The surface this binder covers has two parts: an exposed strand edge, and neighbouring helices that mix hydrophobic side chains with histidines and acids. It belongs to a peptidase M41 domain-containing protein from Streptomyces.

Here is the target: MYELDHHTPYRHARYQFTPLPLIQRGLAYHEAGHVVLGQLVGFTCERVRIHTITRDGVTGWTGTTTWARSFGTYLDIAVVCGASGQAADLHQLAESGRLTPETAHLAEADHDKQMALNILTAEIVPVTETGPAPEGGLAWDHVLATAQQRVDREWDRITAVAEALLAAPDFTLTGTQAAQIAGITA

And here is our starting minibinder, 63 residues long: MKTFAEQIREIKEEMLASPEPGRLSATKTWDDGSEFTVTWVKEEVNGIPIEYRQIKLFFFVAN

Predicted structure:
């Protein structure tokens, strides 16, 4: 879980020495994982973007994915919202030969996981972190494995979107552009 | 004080109970500036009522 003091000039110590192109690449693949896996299960994406923000004199990078409509199973919500970004970032690190225990920490997406868990809790869907799923619920280990499997299966689509995002003006794609680039039809 | 999950459930329950189209949102902000919003939407398309969830994910990484 990322809980940082907004008054510190360093938001995540593990990111302060990471070269900018690696930060941008990680964010682009993270967001592409959200967009591609979401669109394939019927989520409607409005926009995906990476960009800078400056807070208290500290400039950082951020990624934003907006889902205009998110129909789906609780597993799909958990995978798309909670696990897909991390899974895609880890996959690109592994494919580029940059995956280490240290860089795996750069791909952590605890806020995404917490968002998914809050939605599931609101729907009274129990979740176990490790071990078998409770009755009527989900196992987070299974959510993570499913996200990895879907990222593996859809890797060409995710790559196309991530690279297009990195090349796009203002690092922004509409949901329609992302779907066209990924080869996903309504 | 209501948790984020309680807020998400309440906006859904309020919209489900409403006879009118509309939307309600719940937002969670973390100290690092990350922000997640869930909106429950009730609208009518060609005379058919539909309901769905909108989700906005904002993920922040400092340089």
């Amino acid at each position: 879980m990322y809980e940082l003091d907004h008054h510190t000039p360093y938001r995540h110590a593990r990111y302060q020495f990471t070269p900018l192109p690696l930060i941008q690449r990680g964010l682009a693949y993270h967001e592409a994982g959200h967009v591609v896996l979401g669109q394939l299960v019927g989520f409607t994406c409005e926009r995906v973007r990476i960009h800078t923000i400056t807070r208290d004199g500290v400039t950082g990078w951020t990624g934003t994915t907006t889902w205009a409509r998110s129909f789906g199973t609780y597993l799909d919500i958990a995978v798309v919202c909670g696990a897909s970004g991390q899974a895609a970032d880890l996959h690109q690190l592994a494919e580029s030969g940059r995956l280490t225990p240290e860089t795996a920490h750069l791909a952590e997406a605890d806020h995404d996981k917490q968002m998914a868990l809050n939605i599931l809790t609101a729907e009274i869907v129990p979740v176990t972190e490790t071990g078998p799923a409770p009755e009527g619920g989900l196992a987070w280990d299974h959510v993570l494995a499913t996200a990895q499997q879907r990222v593996d299966r859809e890797w060409d689509r995710i790559t196309a979107v991530a690279e297009a995002l990195l090349a796009a003006p203002d690092f922004t794609l509409t949901g329609t552009q992302a779907a066209q680039i990924a080869g996903i039809t309504a | 004080m209501k948790t984020f999950a309680e807020q998400i459930r309440e906006i859904k329950e309020e919209m489900l109970a409403s006879p009118e189209p509309g939307r309600l949102s719940a937002t969670k902000t973390w100290d690092d500036g990350s922000e997640f919003t869930v909106t429950w939407v009730k609208e009518e398309v060609n005379g058919i009522p539909i309901e769905y969830r909108q989700i906005k994910l904002f993920f922040f990484v400092a340089n």

The binder's third strand pairs with the target's backbone between Trp61 and Ser70, while its helix rests on target Asn118, Ile119 and Ala122. Every structure and binding effect we will discuss is inferred by computation, not measured. Each round makes replacements in the best design so far, the incumbent, and is judged against it.

## Round 1: F58E

We begin on the third strand, where binder Phe58 lies against target Ile53 and Thr62. With glutamate there, predicted binding is improved. Glu58 forms a salt bridge with target Arg55, which probably outweighs the lost packing, and we carry it forward.

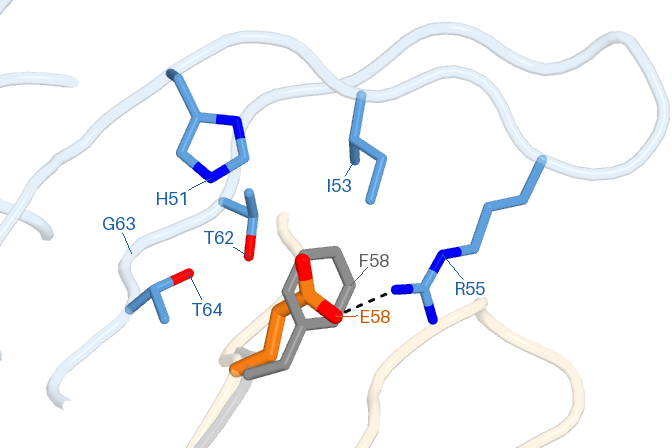
F58E near target Ile53, Arg55 and Thr62, with the old side chain gray, the new one orange and target residues blue. The close-ups each come from a single predicted structure, whose polar contacts are dashed; the text counts only contacts that most of the models share.

## Round 2: E58D

Now we shorten the acid that pairs with target Arg55 by one carbon. Predicted binding is far weaker, and no reliable bound arrangement emerges. The charge is the same, so reach seems to matter. Glu58 stays.

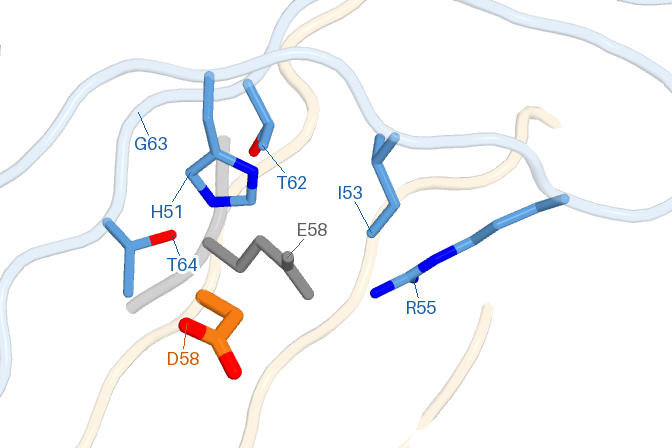
E58D, overlaid on the incumbent's pose, near target Ile53 and Arg55.

## Round 3: N63I

The binder's terminal Asn63, which touches target Ile23, becomes isoleucine. This is predicted to be advantageous, and we keep it. Ile63 leans on target Trp61 and makes a backbone hydrogen bond with target Thr59. Isoleucine favors extended conformations, which may help prolong the strand pairing.

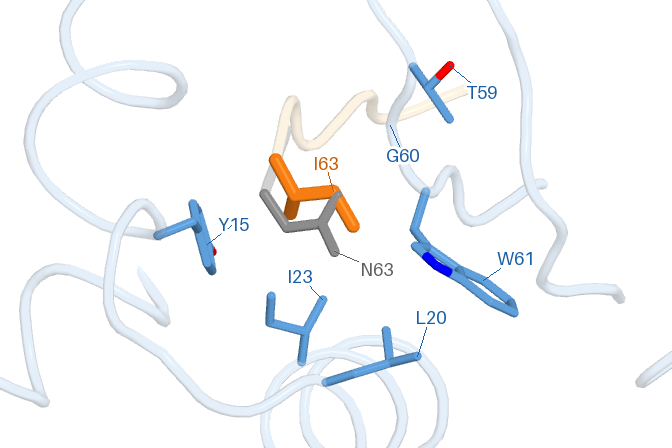
N63I among target Ile23, Thr59 and Trp61.

## Round 4: E58K

Binder Glu58, the partner of target Arg55, now becomes lysine. Predicted binding is sharply reduced. Lys58 only grazes the target's strands, and binder Gly33 loses a backbone hydrogen bond to that arginine. Repulsion between positive charges is the likely cause.

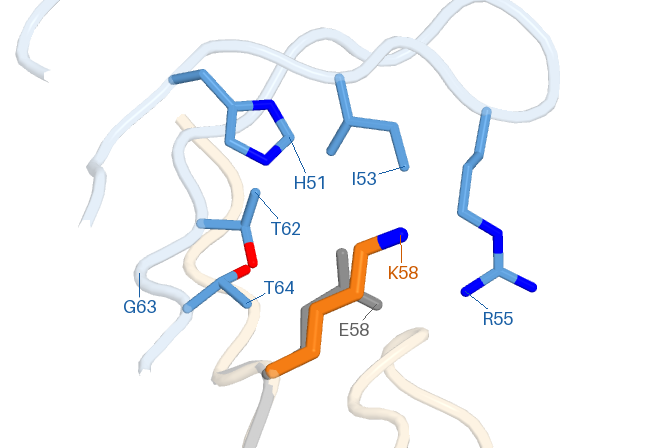
E58K beside target Ile53, Arg55 and Thr62.

## Round 5: F36Y

On the binder's second strand, Phe36 sits against target His111, Asp112 and Met115. Add a hydroxyl, and predicted binding is stronger. Tyr36 retains the packing and hydrogen-bonds to target Asp112, which plausibly explains the gain in this setting. It joins the incumbent.

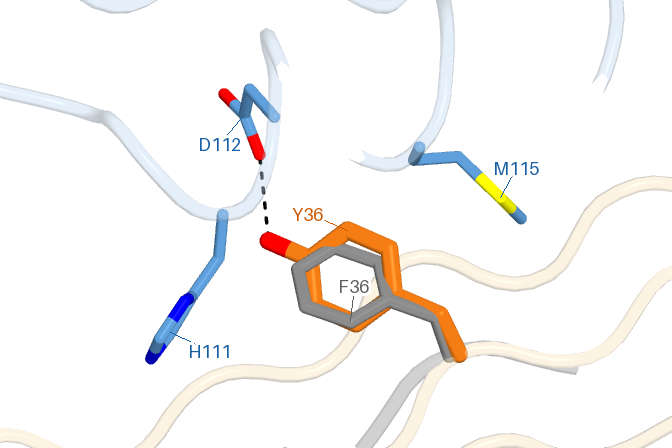
F36Y with target His111, Asp112 and Met115.

## Round 6: A5M/R53Y/F59W

Binder Ala5 touches target Asn118 and Thr121, binder Arg53 bonds to target Ser70 and Glu123, and binder Phe59 meets target Leu27 and His30. Replacing all three is predicted to be severely damaging. Each new side chain finds contacts, but binder Phe4, Ile8 and the backbone at position 5 lose interactions with target Asn118. Added bulk may shift the helix, though we cannot blame any one replacement.

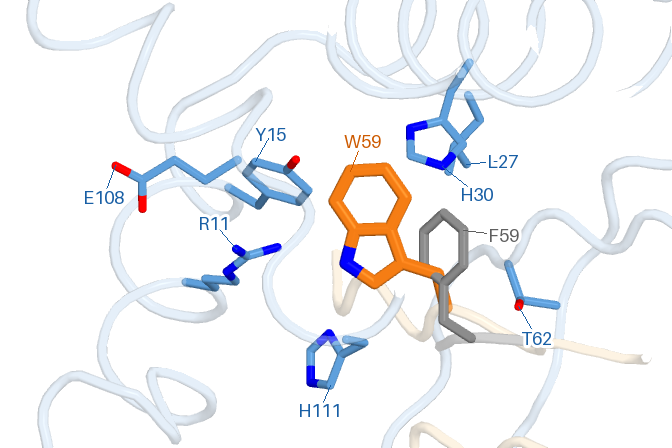
F59W near target Leu27, His30 and His111.

## Round 7: D32N

Asp32, in a binder loop, hydrogen-bonds to target His111. With the corresponding amide, predicted binding is reduced. Asn32 gives up that bond and rests on target Pro9 and Tyr10, suggesting that the carboxylate anchors this loop better.

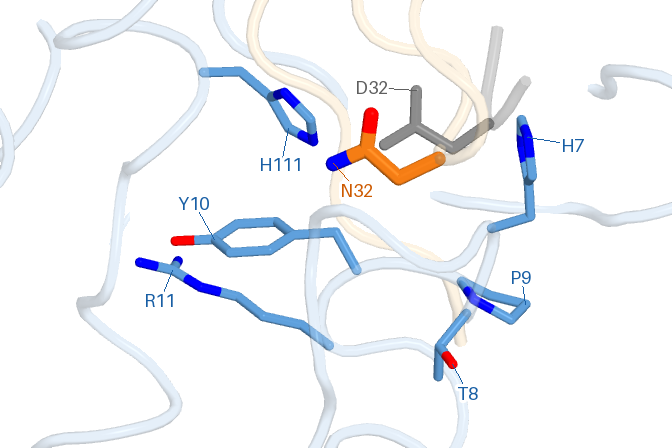
D32N with target Pro9, Tyr10 and His111.

## Round 8: E51V

Binder Glu51, on the third strand, just brushes target Phe71. Valine leaves predicted binding essentially unchanged, so the incumbent stands. Val51 makes no lasting contact, as fits a peripheral position. Notice that binder Arg53 trades its salt bridge with target Glu123 for hydrogen bonds to target Ser70, at no apparent net cost.

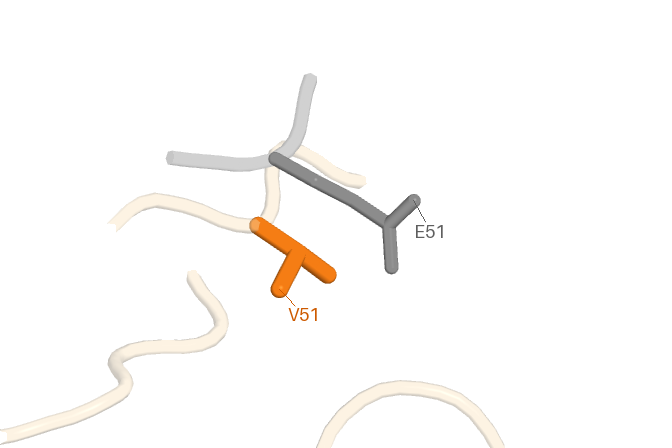
E51V, with no target residue close enough to draw.

## Round 9: I55T

Binder Ile55 nestles among target Trp67, Cys81 and Ile119. With threonine, predicted binding is much weaker, and the binder cannot be placed with confidence. Threonine is also branched, but probably too small and polar for this hydrophobic pocket.

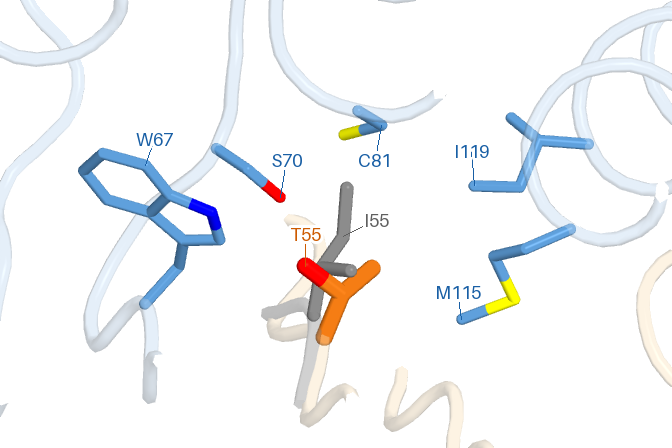
I55T among target Trp67, Cys81 and Ile119.

## Round 10: D32N/Q54I/I63L

Here binder Asp32 bonds to target His111, binder Gln54 bonds to the backbone of target Ala68, and binder Ile63 lies along target Thr59 and Trp61. The combination greatly reduces predicted binding. Leu63 preserves the terminal contacts, but both side-chain hydrogen bonds disappear. D32N alone cost less, so the other replacements probably add to the harm.

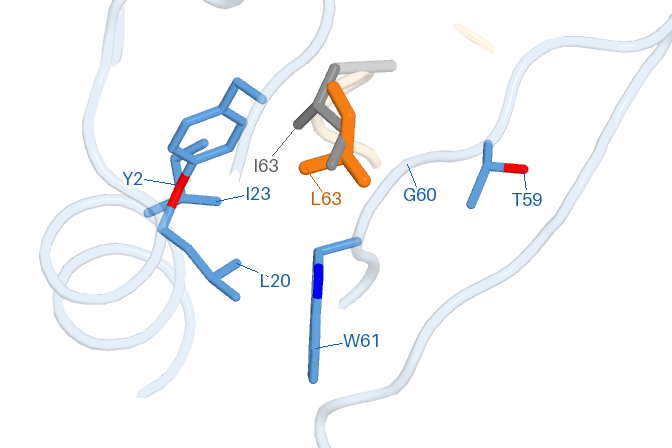
I63L near target Thr59, Gly60 and Trp61.

## Round 11: K12N/Y36L/I55M

These replacements involve the helix's Lys12, paired with target Glu123, binder Tyr36, bonded to target Asp112, and binder Ile55 in its pocket. Together they are predicted to be highly damaging. The modelled complex is too uncertain for contacts to tell us why.

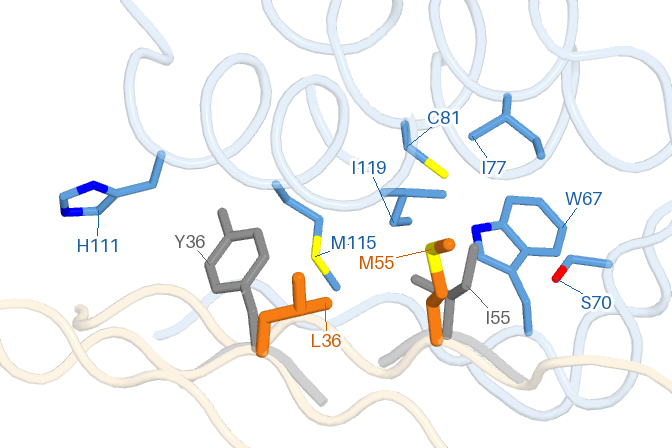
I55M and Y36L, overlaid on the incumbent's pose, near target Trp67, Cys81, His111 and Met115.

## Round 12: I55F/K56D/L57S

Next come three consecutive binder residues: Ile55 in its pocket, Lys56 on target Thr64, and Leu57 against target His34, Cys81 and Met115. Predicted binding falls steeply. Phe55 reaches target Phe43 and Asp56 bonds to target Thr66, but Ser57 retains only its backbone pairing. Losing leucine's packing is one plausible contributor.

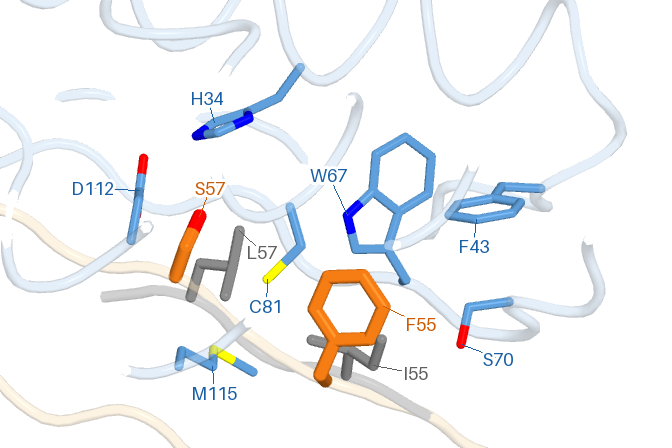
I55F and L57S among target His34, Phe43, Trp67 and Met115.

## Round 13: W30H/T37F/I55T

Binder Trp30 covers target His111 and Gln114, binder Thr37 skims target Met115, and Ile55 again exchanges its pocket-filling side chain for threonine. Predicted binding is far weaker, with no dependable placement of the binder. I55T did that alone, so we learn little about its companions.

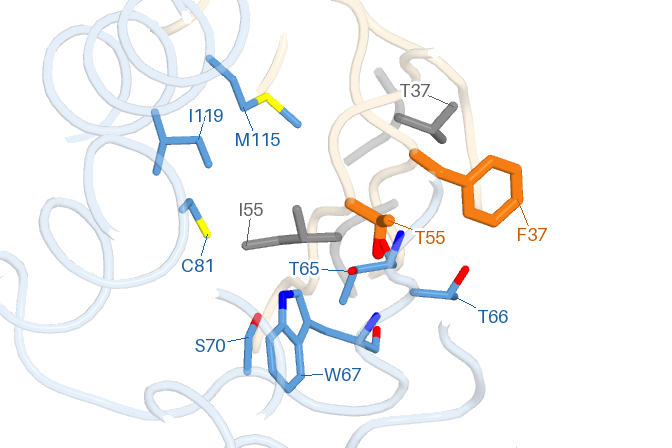
I55T and T37F, overlaid on the incumbent's pose, near target Trp67, Cys81 and Met115.

## Round 14: R53L

Binder Arg53 pairs with target Ser70 through its backbone and with target Glu123 through its charge. Leucine is predicted to be very damaging. The backbone bonds survive, while the salt bridge goes, along with another between binder Glu43 and target Arg69. Yet round 8 tolerated losing both. Perhaps the difference is that arginine can find alternative polar partners and leucine cannot.

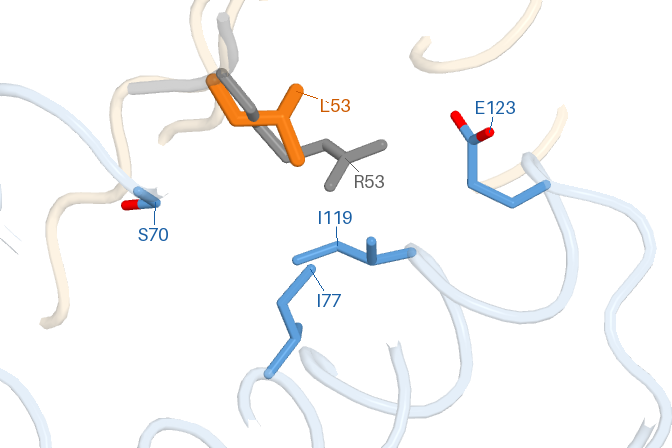
R53L beside target Ser70, Ile119 and Glu123.

## Round 15: D31L/Y52F/R53P

Binder Asp31 scarcely reaches target His7, binder Tyr52 rests on target Arg69 and Phe71, and binder Arg53 links target Ser70 and Glu123. After these replacements, predicted binding is greatly reduced. Leu31 has no stable contact, Phe52 keeps its packing, and Pro53 stays beside target Ser70 without the salt bridge. Given round 14, removing arginine is a reasonable suspect.

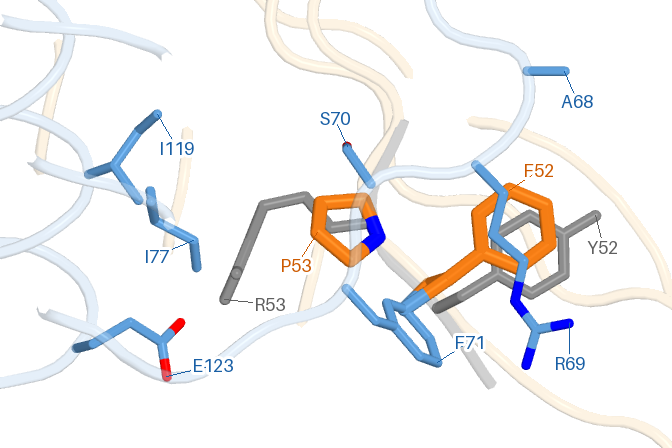
R53P and Y52F near target Arg69, Ser70, Phe71 and Glu123.

## Round 16: D31A/F60Y/V61L

The peripheral Asp31 now changes with binder Phe60, which contacts target Ile53, Arg55, Val58 and Gly60, and binder Val61, which touches target Tyr15 and pairs with target Trp61. The result is much weaker predicted binding. Tyr60 holds only target Ile53, Leu61 loses the backbone pairing, and binder Glu58 loses its salt bridge. The larger side chains may together unseat this end of the strand.

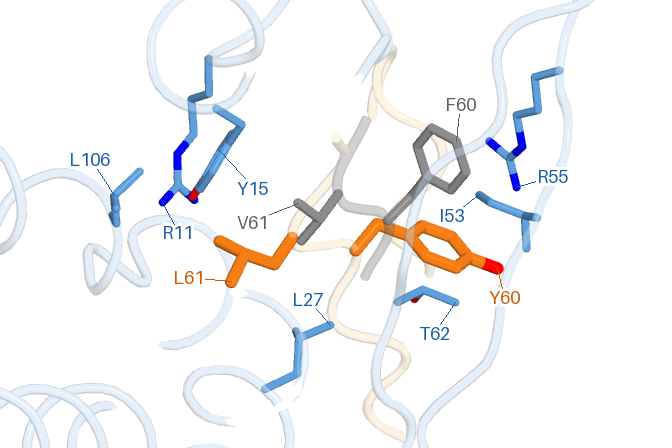
F60Y and V61L among target Tyr15, Leu27, Ile53 and Arg55.

## Round 17: Y36S/E51V/F59N

Binder Tyr36 lies on target His111, Asp112 and Met115, binder Glu51 grazes target Phe71, and binder Phe59 meets target Leu27 and His30. With all three replaced, predicted binding is greatly improved, and this becomes the incumbent.

Asn59 keeps the old neighbours and adds hydrogen bonds to target Arg11, His30 and His111. Ser36 touches only target Met115, which binder Trp30 now reaches too, and Val51 remains marginal. A small amide probably suits this polar recess better than a ring. Still, although E51V was neutral alone, we cannot separate the contributions of Y36S and F59N.

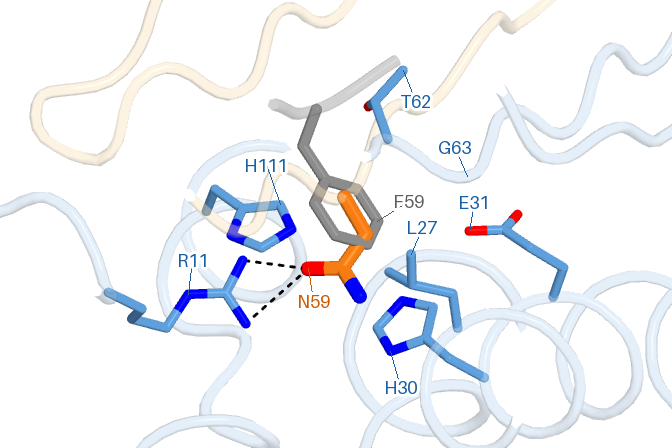
F59N among target Arg11, Leu27, His30 and His111.

## What this target wants

The highest-ranked design carries Y36S/E51V/F58E/F59N/N63I. Its interface is confidently modelled, and its predicted binding is far stronger than that of our starting design.

Here is its sequence: MKTFAEQIREIKEEMLASPEPGRLSATKTWDDGSESTVTWVKEEVNGIPIVYRQIKLENFVAI

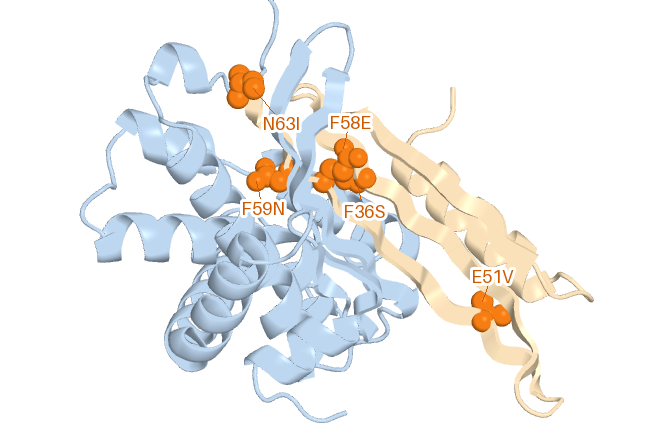
The whole complex, with the target pale blue, the binder pale orange and side chains that differ from the start as orange spheres.

The predictions favor a binder strand paired along the target's edge, with chemistry that changes along its length. Binder Ile55 and Leu57 supply hydrophobic packing, Glu58 offers an acid long enough to reach target Arg55, and Ile63 extends the pairing. Arg53 and the loop's Asp32 provide polar anchors.

They also favor asparagine at binder position 59, facing the target's histidines, together with serine at 36. While position 59 is phenylalanine, tyrosine is preferred to phenylalanine at 36. Binder Phe60, Val61 and the helix face against target Asn118 look worth preserving, although that evidence comes from combined replacements. Position 51 accepts either glutamate or valine.

Finally, the predictions argue against a shorter acid or a positive charge at binder position 58, a small polar residue at 55, a neutral amide at 32, and giving up the arginine at 53.